# Mutations of a minibinder against a ThiS family protein

The binder covers a surface of the target made of exposed β-strands, their neighbouring loops and the C-terminal tail. The target is a ThiS family protein from Micrococcales, and the binder is a helical minibinder of 91 residues. All structures and binding outcomes here are computed predictions, not measurements.

Target sequence: MSVRYFAAARAATGVEQEDVILDGQLSSGATREQFIELLVSLHPEVPAGEPPLSRVLPQCSFLVDGVALTDSTVAPGNRVDVLPPFAGG

Starting binder sequence: GKGAERKAYRLINELLQELIAFDPPSTEELKAFALEYAEREGDEILIKAVKGATSPDDILVALVAKAGEAENLEELREIIKGVRKIMKRLQ

Folding the sequences together gives this model.
Amino acid sequence: MSVRYFAAARAATGVEQEDVILDGQLSSGATREQFIELLVSLHPEVPAGEPPLSRVLPQCSFLVDGVALTDSTVAPGNRVDVLPPFAGG
Amino acid sequence: GKGAERKAYRLINELLQELIAFDPPSTEELKAFALEYAEREGDEILIKAVKGATSPDDILVALVAKAGEAENLEELREIIKGVRKIMKRLQ
């Protein structure tokens, strides 16, 4: 599956886009929390001057094929866009 | 192609940086203009998302979602213009 990172999320991961493999128990679908844990594990080293991903990603919005991820799952065929929080909201 | 995808990513990223710097006056005011835009576009998914929004972030995410689903660069640029117009009217 494909993940794109925008703005502060791109800065925190160090990449614009990556392919992510959902295997094992996640191959039938990952919850938002499970997906965040996976992405954090894929980026163990934080770029200089950036906050840790474990702090950044929970604040992000995840668009799964254009739909905001809340209580559904991410599946292997999905495309995900990671958007940082906006100003003060 | 890859050239169009990279340009689309760059355009969406530029829009996001503008939205991050944008200080909306209130959820109610942003919702009113975003709904006006959504209705003029005839976009039922966006209308529903804006009506259900409880924060400015919900509305801005919905607008970016519309941009992210554009089928080509011409459509994307037109969406970006529409979003920028909302921000300008609220300045």
């Amino acid at each position: 599956m494909s993940v794109r990172y925008f703005a502060a999320a791109r800065a925190a991961t160090g990449v614009e886009q990556e392919d992510v493999i959902l295997d094992g128990q996640l191959s039938s679908g990952a919850t938002r929390e499970q997906f965040i844990e996976l992405l954090v594990s894929l980026h163990p080293e934080v770029p200089a001057g950036e906050p840790p991903l474990s702090r950044v990603l929970p604040q992000c919005s995840f668009l799964v094929d254009g739909v905001a991820l809340t209580d559904s799952t991410v599946a292997p065929g999905n495309r995900v866009d990671v958007l940082p929080p906006f100003a003060g909201g | 192609g890859k050239g169009a995808e990279r340009k689309a990513y760059r355009l969406i990223n530029e829009l996001l940086q503008e939205l991050i710097a944008f200080d909306p006056p209130s959820t109610e005011e942003l919702k009113a203009f975003a709904l006006e835009y959504a209705e003029r576009e005839g976009d039922e998914i966006l209308i529903k998302a804006v009506k259900g929004a409880t924060s400015p972030d919900d509305i801005l995410v919905a607008l970016v979602a519309k941009a992210g689903e554009a089928e080509n660069l011409e459509e994307l640029r037109e969406i970006i213009k529409g979003v920028r117009k909302i921000m300008k009217r609220l300045q």

In the starting model, binder helix 1 runs across target F6 and toward F86 in the target's tail. Binder helix 4 lies over target S61, L63 and L83, reaching the tail at one end and target G66 and R79 at the other. Each mutant is made from the running best, initially this starting design, and compared with it.

## V64→D

V64→D, applied to this binder, is predicted to yield a far looser binder of the target. Binder V64, in helix 4, rests against target L83, whereas the mutant cannot be placed reliably on the target. A likely reason is the cost of stripping water from a carboxylate beside a hydrocarbon side chain. Valine stays.

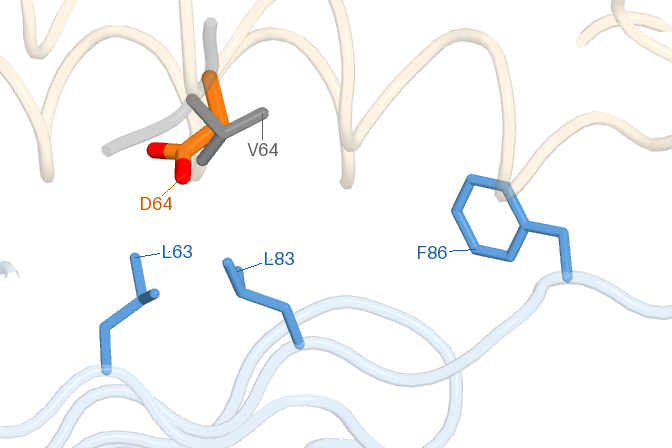
Binder V64→D beside target L63, L83 and F86, with the old side chain in gray, the new one in orange and target residues in blue. Each close-up shows one of several predicted models, with close polar atoms joined by dashes; the discussion ignores those that don't recur across predictions.

## E69→R

Following E69→R, the binder is expected to bind the target more tightly. Binder E69, in helix 4, touches target G66 and forms a salt bridge with target R79. Arginine gives up that bridge but keeps the G66 contact and adds a hydrogen bond to its backbone. This bond to the loop may be worth more than the ion pair it replaces. E69→R is carried forward.

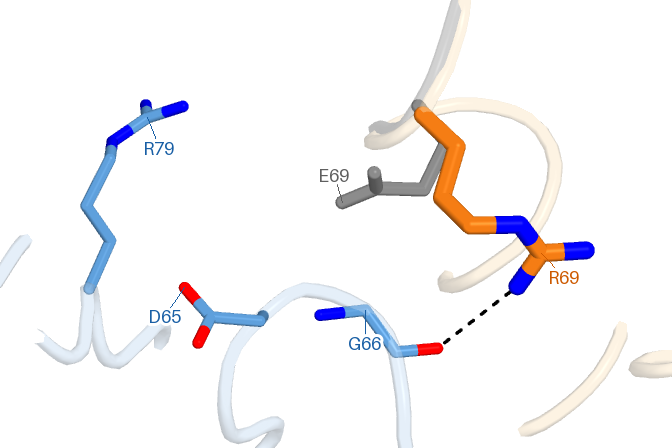
Binder E69→R with target D65, G66 and R79.

## L16→V

Introducing L16→V brings a predicted improvement in binding. In helix 1, binder L16 meets target F6, L83 and F86, and valine keeps both aromatic partners while losing L83. Elsewhere, binder D57 gains a hydrogen bond to the backbone of target F86, and binder A65 reaches target G66. The shorter side chain may let helix 4 settle more closely. L16→V joins the running best.

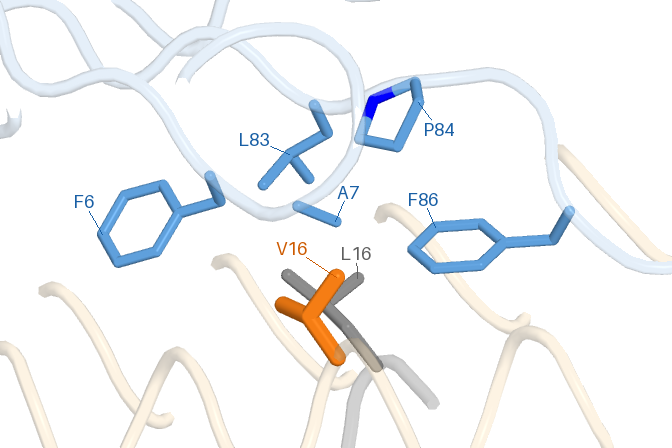
Binder L16→V among target F6, L83 and F86.

## V61→N

For this binder, V61→N greatly hinders predicted binding. Binder V61, in helix 4, lies against target S61 and F86. Asparagine keeps the F86 contact and hydrogen-bonds to the serine, but that bond apparently does not repay the placement of a polar amide in largely nonpolar surroundings. The mutation is dropped.

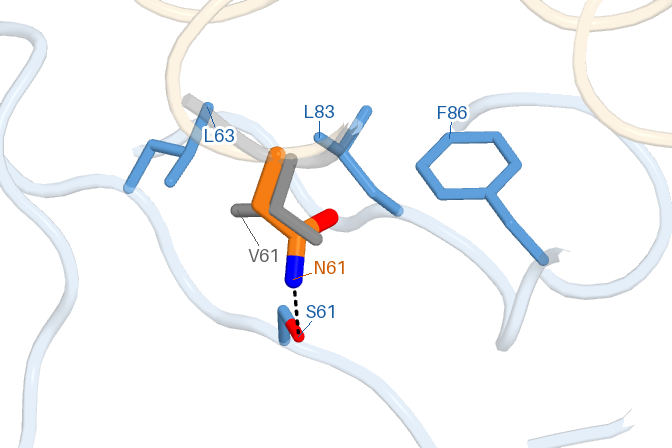
Binder V61→N with target S61, L63, L83 and F86.

## I45→S

The I45→S mutant is modelled as a worse binder than the running best. Binder I45, in helix 3, only grazes target G66 and V67, and serine makes no lasting contact with the target. Such marginal contacts hardly explain the decline, which may instead reflect poorer packing within the binder. Isoleucine is retained.

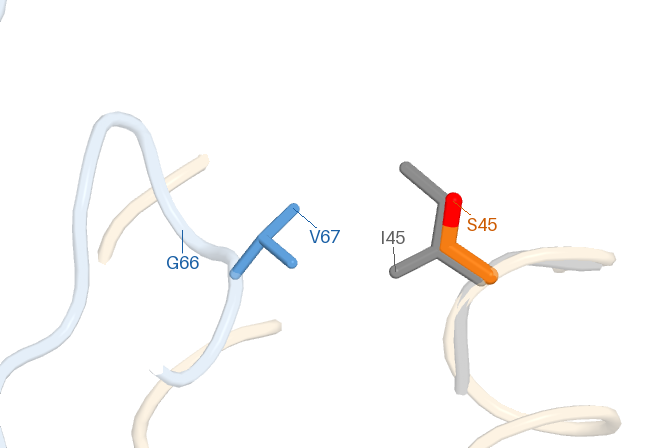
Binder I45→S near target G66 and V67.

## I12→T

Applied to the running best, I12→T yields a looser binder in the prediction. Both side chains contact target F6 from helix 1, so the partner is unchanged. Threonine is smaller and carries a hydroxyl group, and it probably offers the aromatic ring a poorer nonpolar surface. The running best keeps I12.

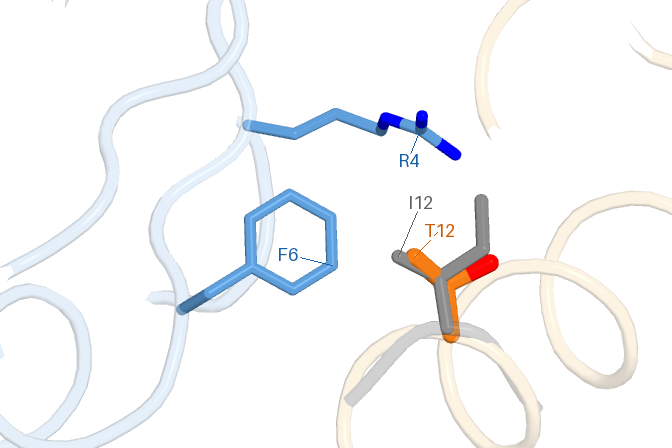
Binder I12→T beside target R4 and F6.

## P24→L

After P24→L, the binder is expected to hold the target about as tightly as the running best. Binder P24, in the loop after helix 1, brushes target A87, while leucine rests on target G88. A glycine near the end of a chain offers little surface to bury, which may be why the new contact adds nothing evident. The mutation is not kept.

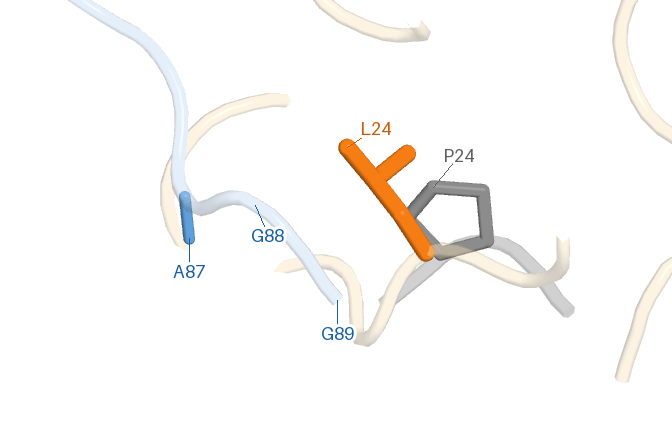
Binder P24→L alongside target A87, G88 and G89.

## L19→M + V64→L + A65→Y

Introducing L19→M + V64→L + A65→Y gives a steep decline in computed binding. In the running best, binder L19 contacts target F86, binder V64 contacts target L83, and binder A65 sits against target L63 and G66. The mutant has no dependable bound arrangement. Added bulk on helix 4 could hold the surfaces apart, but the effects cannot be separated, and none of the mutations is retained.

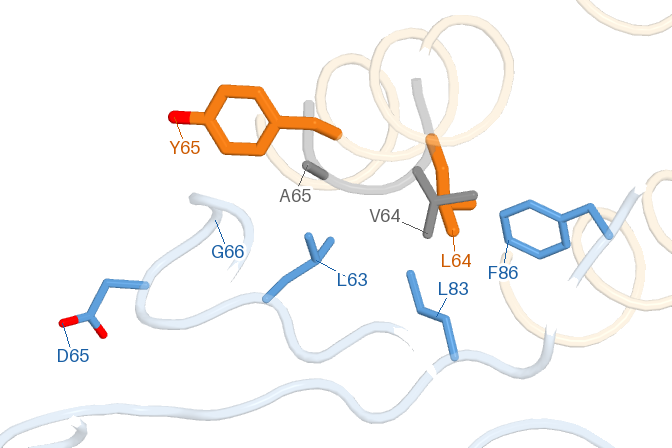
Binder A65→Y and V64→L with target L63, G66, L83 and F86.

## A65→G

For this binder, A65→G is predicted to help binding. Removing the methyl group leaves this helix 4 position only faintly in touch with target L63 and G66. Its neighbour, binder V64, now reaches target L63, although binder V16 loses target F86. Glycine usually costs helix stability, so the gain suggests that a close approach matters more at this spot. A65→G is carried forward with E69→R and L16→V.

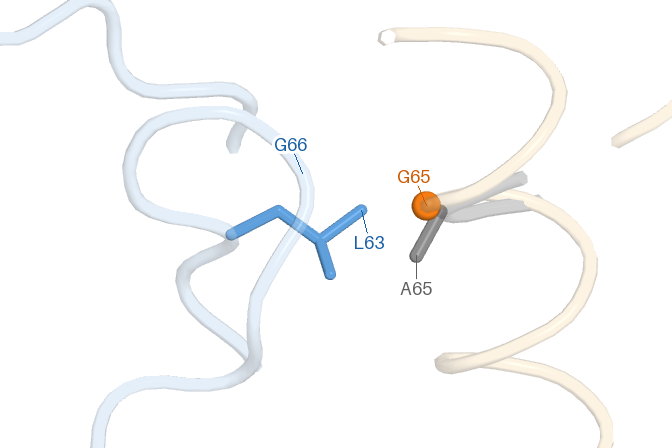
Binder A65→G facing target L63 and G66.

## V16→L + V61→K + R69→A

The V16→L + V61→K + R69→A mutant is predicted to be a far worse binder than the running best. Binder L16 adds target L83 and F86 to its F6 contact. Binder V61, by now nestled among target S61, L63, L83 and F86, becomes a lysine that only hydrogen-bonds to the serine, and binder A69 loses the hydrogen bond to target G66.

Binder Y9 also stops packing against target Y5, binder N13 loses its bond to the target A7 backbone, and binder V64 parts from target L63. A charge in the nonpolar patch is a plausible cause, though it is not isolated here. The set is discarded.

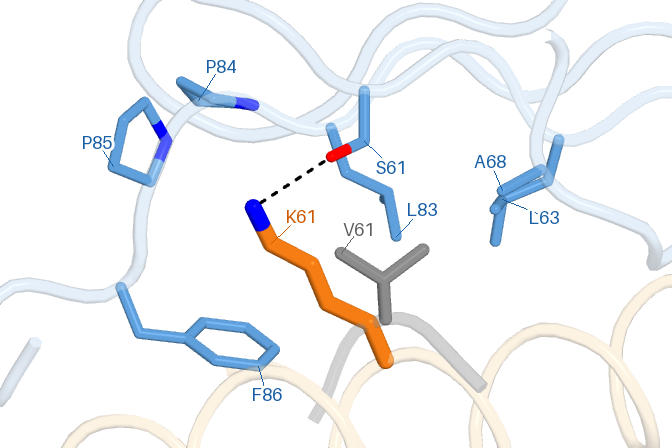
Binder V61→K among target S61, L63, L83 and F86.

## I20→L + D57→F + V64→Y

Together, I20→L + D57→F + V64→Y yield a much looser binder in the model. Binder L20 keeps target F86 and adds target P84 and a backbone-to-backbone hydrogen bond with target A87. Binder F57 lies on target P85 and F86 but lacks the aspartate's bond to the F86 backbone. Binder Y64 keeps target L63 and L83 and hydrogen-bonds to target D81.

Meanwhile, packing is lost between binder Y9 and target Y5, and between binder V61 and target L83. The large rings may win local contacts at the expense of the overall fit. The running best is unchanged.

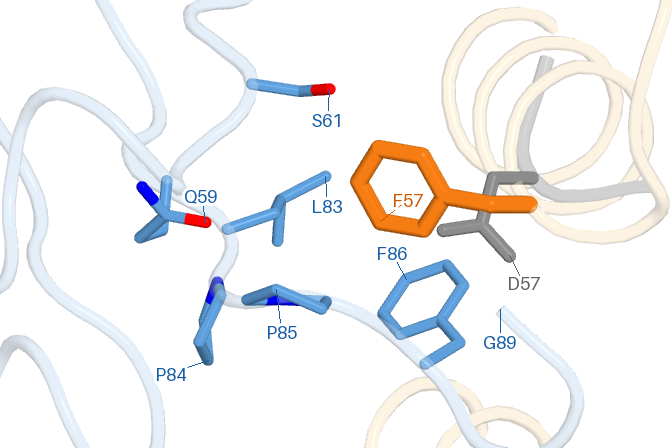
Binder D57→F with target P84, P85, F86 and G89.

## V16→L + L19→W + G68→H

Following V16→L + L19→W + G68→H, the binder is expected to bind far less tightly. Beforehand, binder V16 and L19 contact target F6 and F86 respectively, and binder G68 in helix 4 skims target R4, R79 and D81. No trustworthy complex emerges for the mutant. Every mutation adds volume, so crowding is a reasonable inference, but its location is unresolved. None is kept.

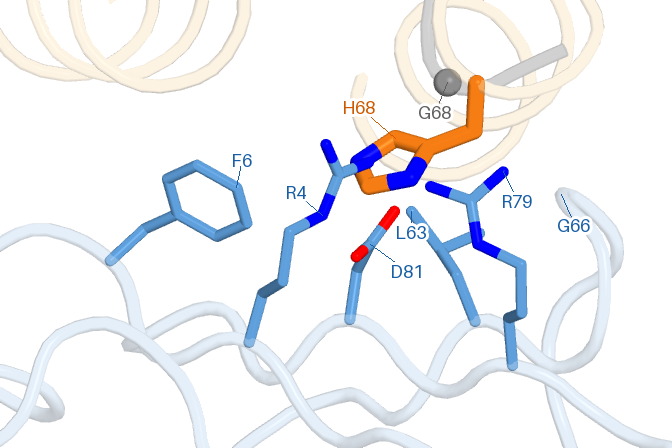
Binder G68→H, with the mutant laid onto the earlier design's pose, near target R4, R79 and D81.

## D23→R

Introducing D23→R produces no clear shift in predicted binding. Binder D23, in the loop after helix 1, has no stable partner on the target, and arginine only just reaches target A87. The tolerance of a charge reversal fits a position at the rim of the interface. The running best stays as it is.

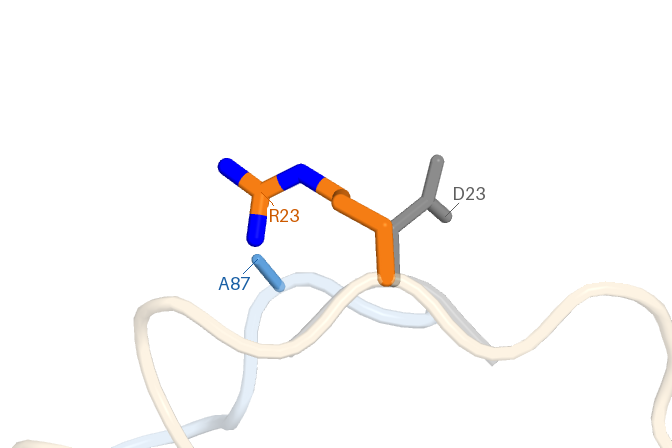
Binder D23→R near target A87.

## L60→W + V61→W + G65→H

For this binder, L60→W + V61→W + G65→H severely hinders modelled binding. Along helix 4, binder L60 contacts target F86, binder V61 fits among target S61, L63, L83 and F86, and binder G65 lies close to target L63 and G66. With rings at all these positions, the binder's placement becomes uncertain. This face probably lacks room for so much bulk, although no single mutation can be blamed. The set is dropped.

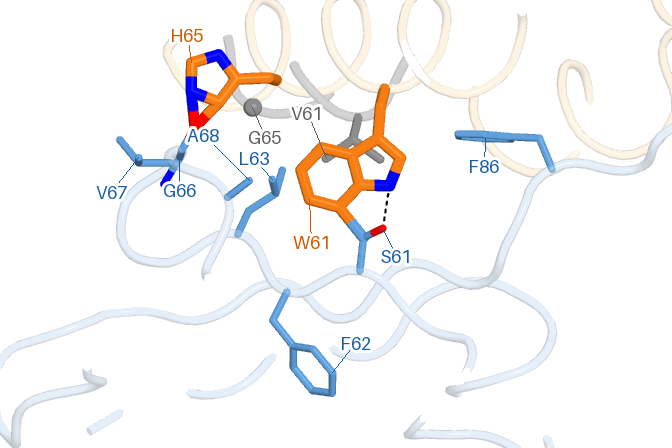
Binder V61→W and G65→H with target S61, L63, G66 and F86.

## Q17→R

The Q17→R mutant is computed to be about as good a binder as the running best. In helix 1, the glancing contact of binder Q17 with target A7 becomes firmer with arginine. The new charge forms no salt bridge, and extra contact with a small alanine seems to count for little. Glutamine remains.

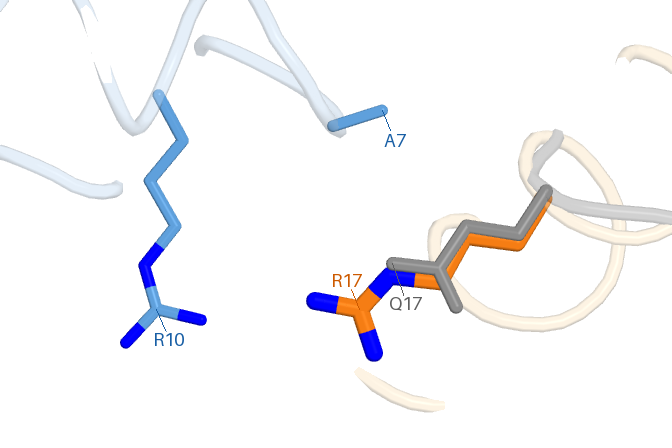
Binder Q17→R beside target A7 and R10.

## Y9→E

Y9→E, applied to this binder, is predicted to loosen binding. Binder Y9, in helix 1, lies against target Y5, F6 and E16 and hydrogen-bonds to the Y5 backbone. Glutamate keeps target F6 and forms a salt bridge with target R10, but it loses the backbone bond and brings a negative charge near target E16. These costs appear to outweigh the new ion pair, and tyrosine stays.

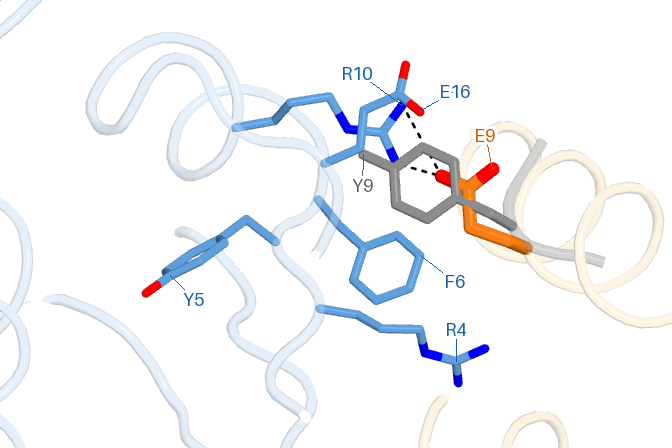
Binder Y9→E with target Y5, F6, R10 and E16.

## Y9→V

Following Y9→V, the binder is expected to bind less tightly. Valine contacts target R4, F6 and E16 but has no hydroxyl to bond with the target Y5 backbone. The decline comes even though binder V16 regains target F86 and binder D57 adds a hydrogen bond to the target A87 backbone. Both replacements of binder Y9 lose the interactions with target Y5, which points to the value of tyrosine's reach and hydroxyl group. The mutation is not kept.

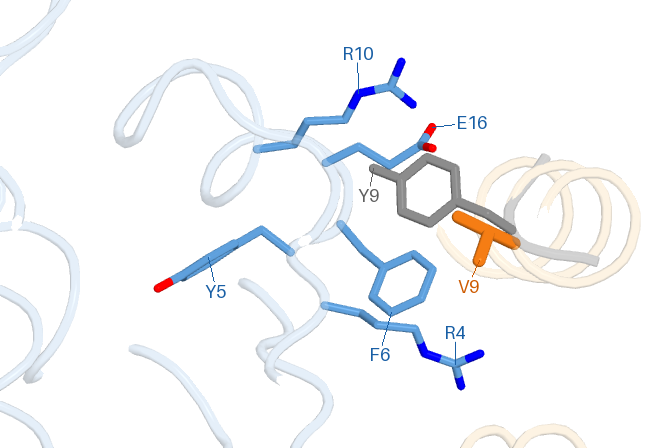
Binder Y9→V with target R4, Y5, F6 and E16.

## I20→S

Introducing I20→S leaves predicted binding about where it was. Binder I20, late in helix 1, leans on target F86, whereas serine only brushes target P84, F86 and A87. Binder V16 picks up target P84 and F86, which may compensate for the lost packing. The running best retains isoleucine.

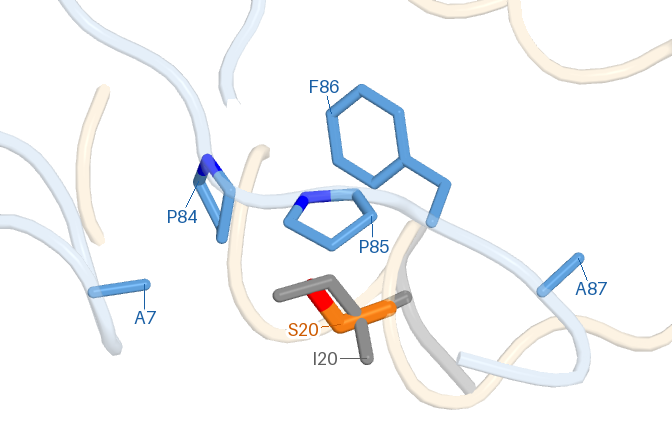
Binder I20→S near target P84, F86 and A87.

## D23→R + D57→N + G68→A

For this binder, D23→R + D57→N + G68→A helps predicted binding. Binder R23 lightly touches target A87 and G88. Binder N57 preserves the aspartate's hydrogen bond to the target F86 backbone, while its packing shifts from F86 to target G89. Binder A68, like the glycine before it, makes only slight contacts, now with target R4, G66 and D81.

Binder V16 gains target P84 and F86, and binder I20 gains target P84. Binder Y9 no longer packs against target Y5, and binder N13 loses its bond to target A7. Because D23→R alone is about neutral, the gain probably involves the other mutations or the combination. Asparagine removes a negative charge near the target's C-terminus and alanine may steady helix 4, but neither is tested alone. The whole set is carried forward.

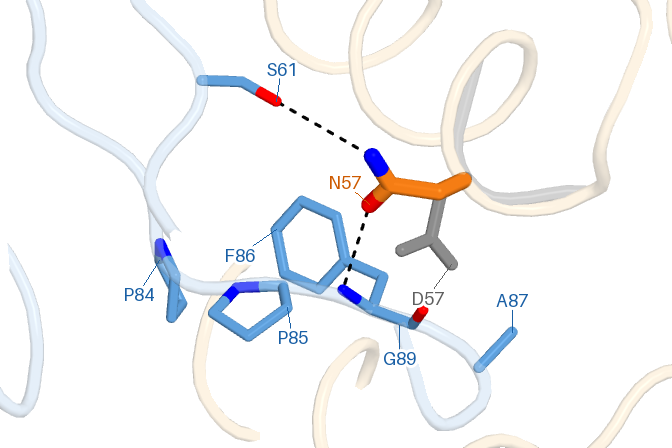
Binder D57→N with target P85, F86, A87 and G89.

## The final design

The best design overall carries L16→V + D23→R + D57→N + A65→G + G68→A + E69→R. It is predicted to bind far better than the starting design, and its interface is modelled with confidence. That interface also includes a salt bridge between binder E5 and target R79.

Final binder sequence: GKGAERKAYRLINELVQELIAFRPPSTEELKAFALEYAEREGDEILIKAVKGATSPNDILVALVGKAARAENLEELREIIKGVRKIMKRLQ

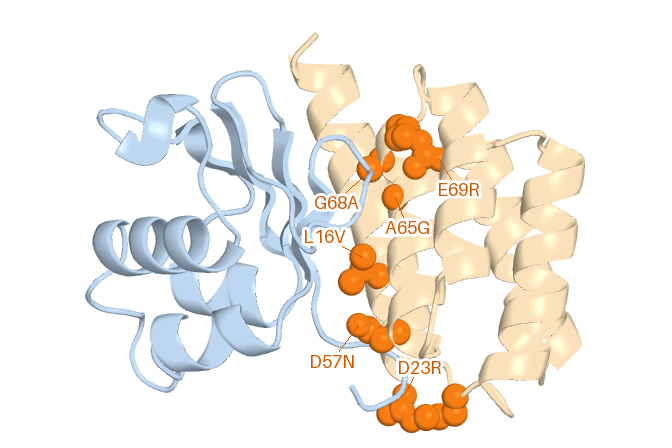
The whole final complex, with the target in pale blue, the binder in pale orange and side chains that differ from the start as orange spheres.

## What this target wants from a binder

The predictions favor compact nonpolar side chains over target F6, L63, L83 and F86. Binder I12, V16, V61 and V64 carry this packing, with valine preferred to leucine at position 16 and glycine to alanine at nearby position 65. Binder L19 and L60 also contact target F86, though neither is varied alone.

Around this patch, the favored designs hydrogen-bond to the target's backbone: binder Y9 to target Y5, binder N57 to target F86, and binder R69 to target G66. Binder positions 17, 20, 23 and 24 are more permissive, each accepting the single mutation tried with little predicted effect.

The predictions disfavor the polar or charged replacements tried at binder positions 12, 45, 61 and 64, the loss of tyrosine at position 9, and several enlarged side chains at once on the contact face. A new hydrogen bond or salt bridge is not enough by itself, and the modelled binding is best when polar contacts accompany a close nonpolar fit.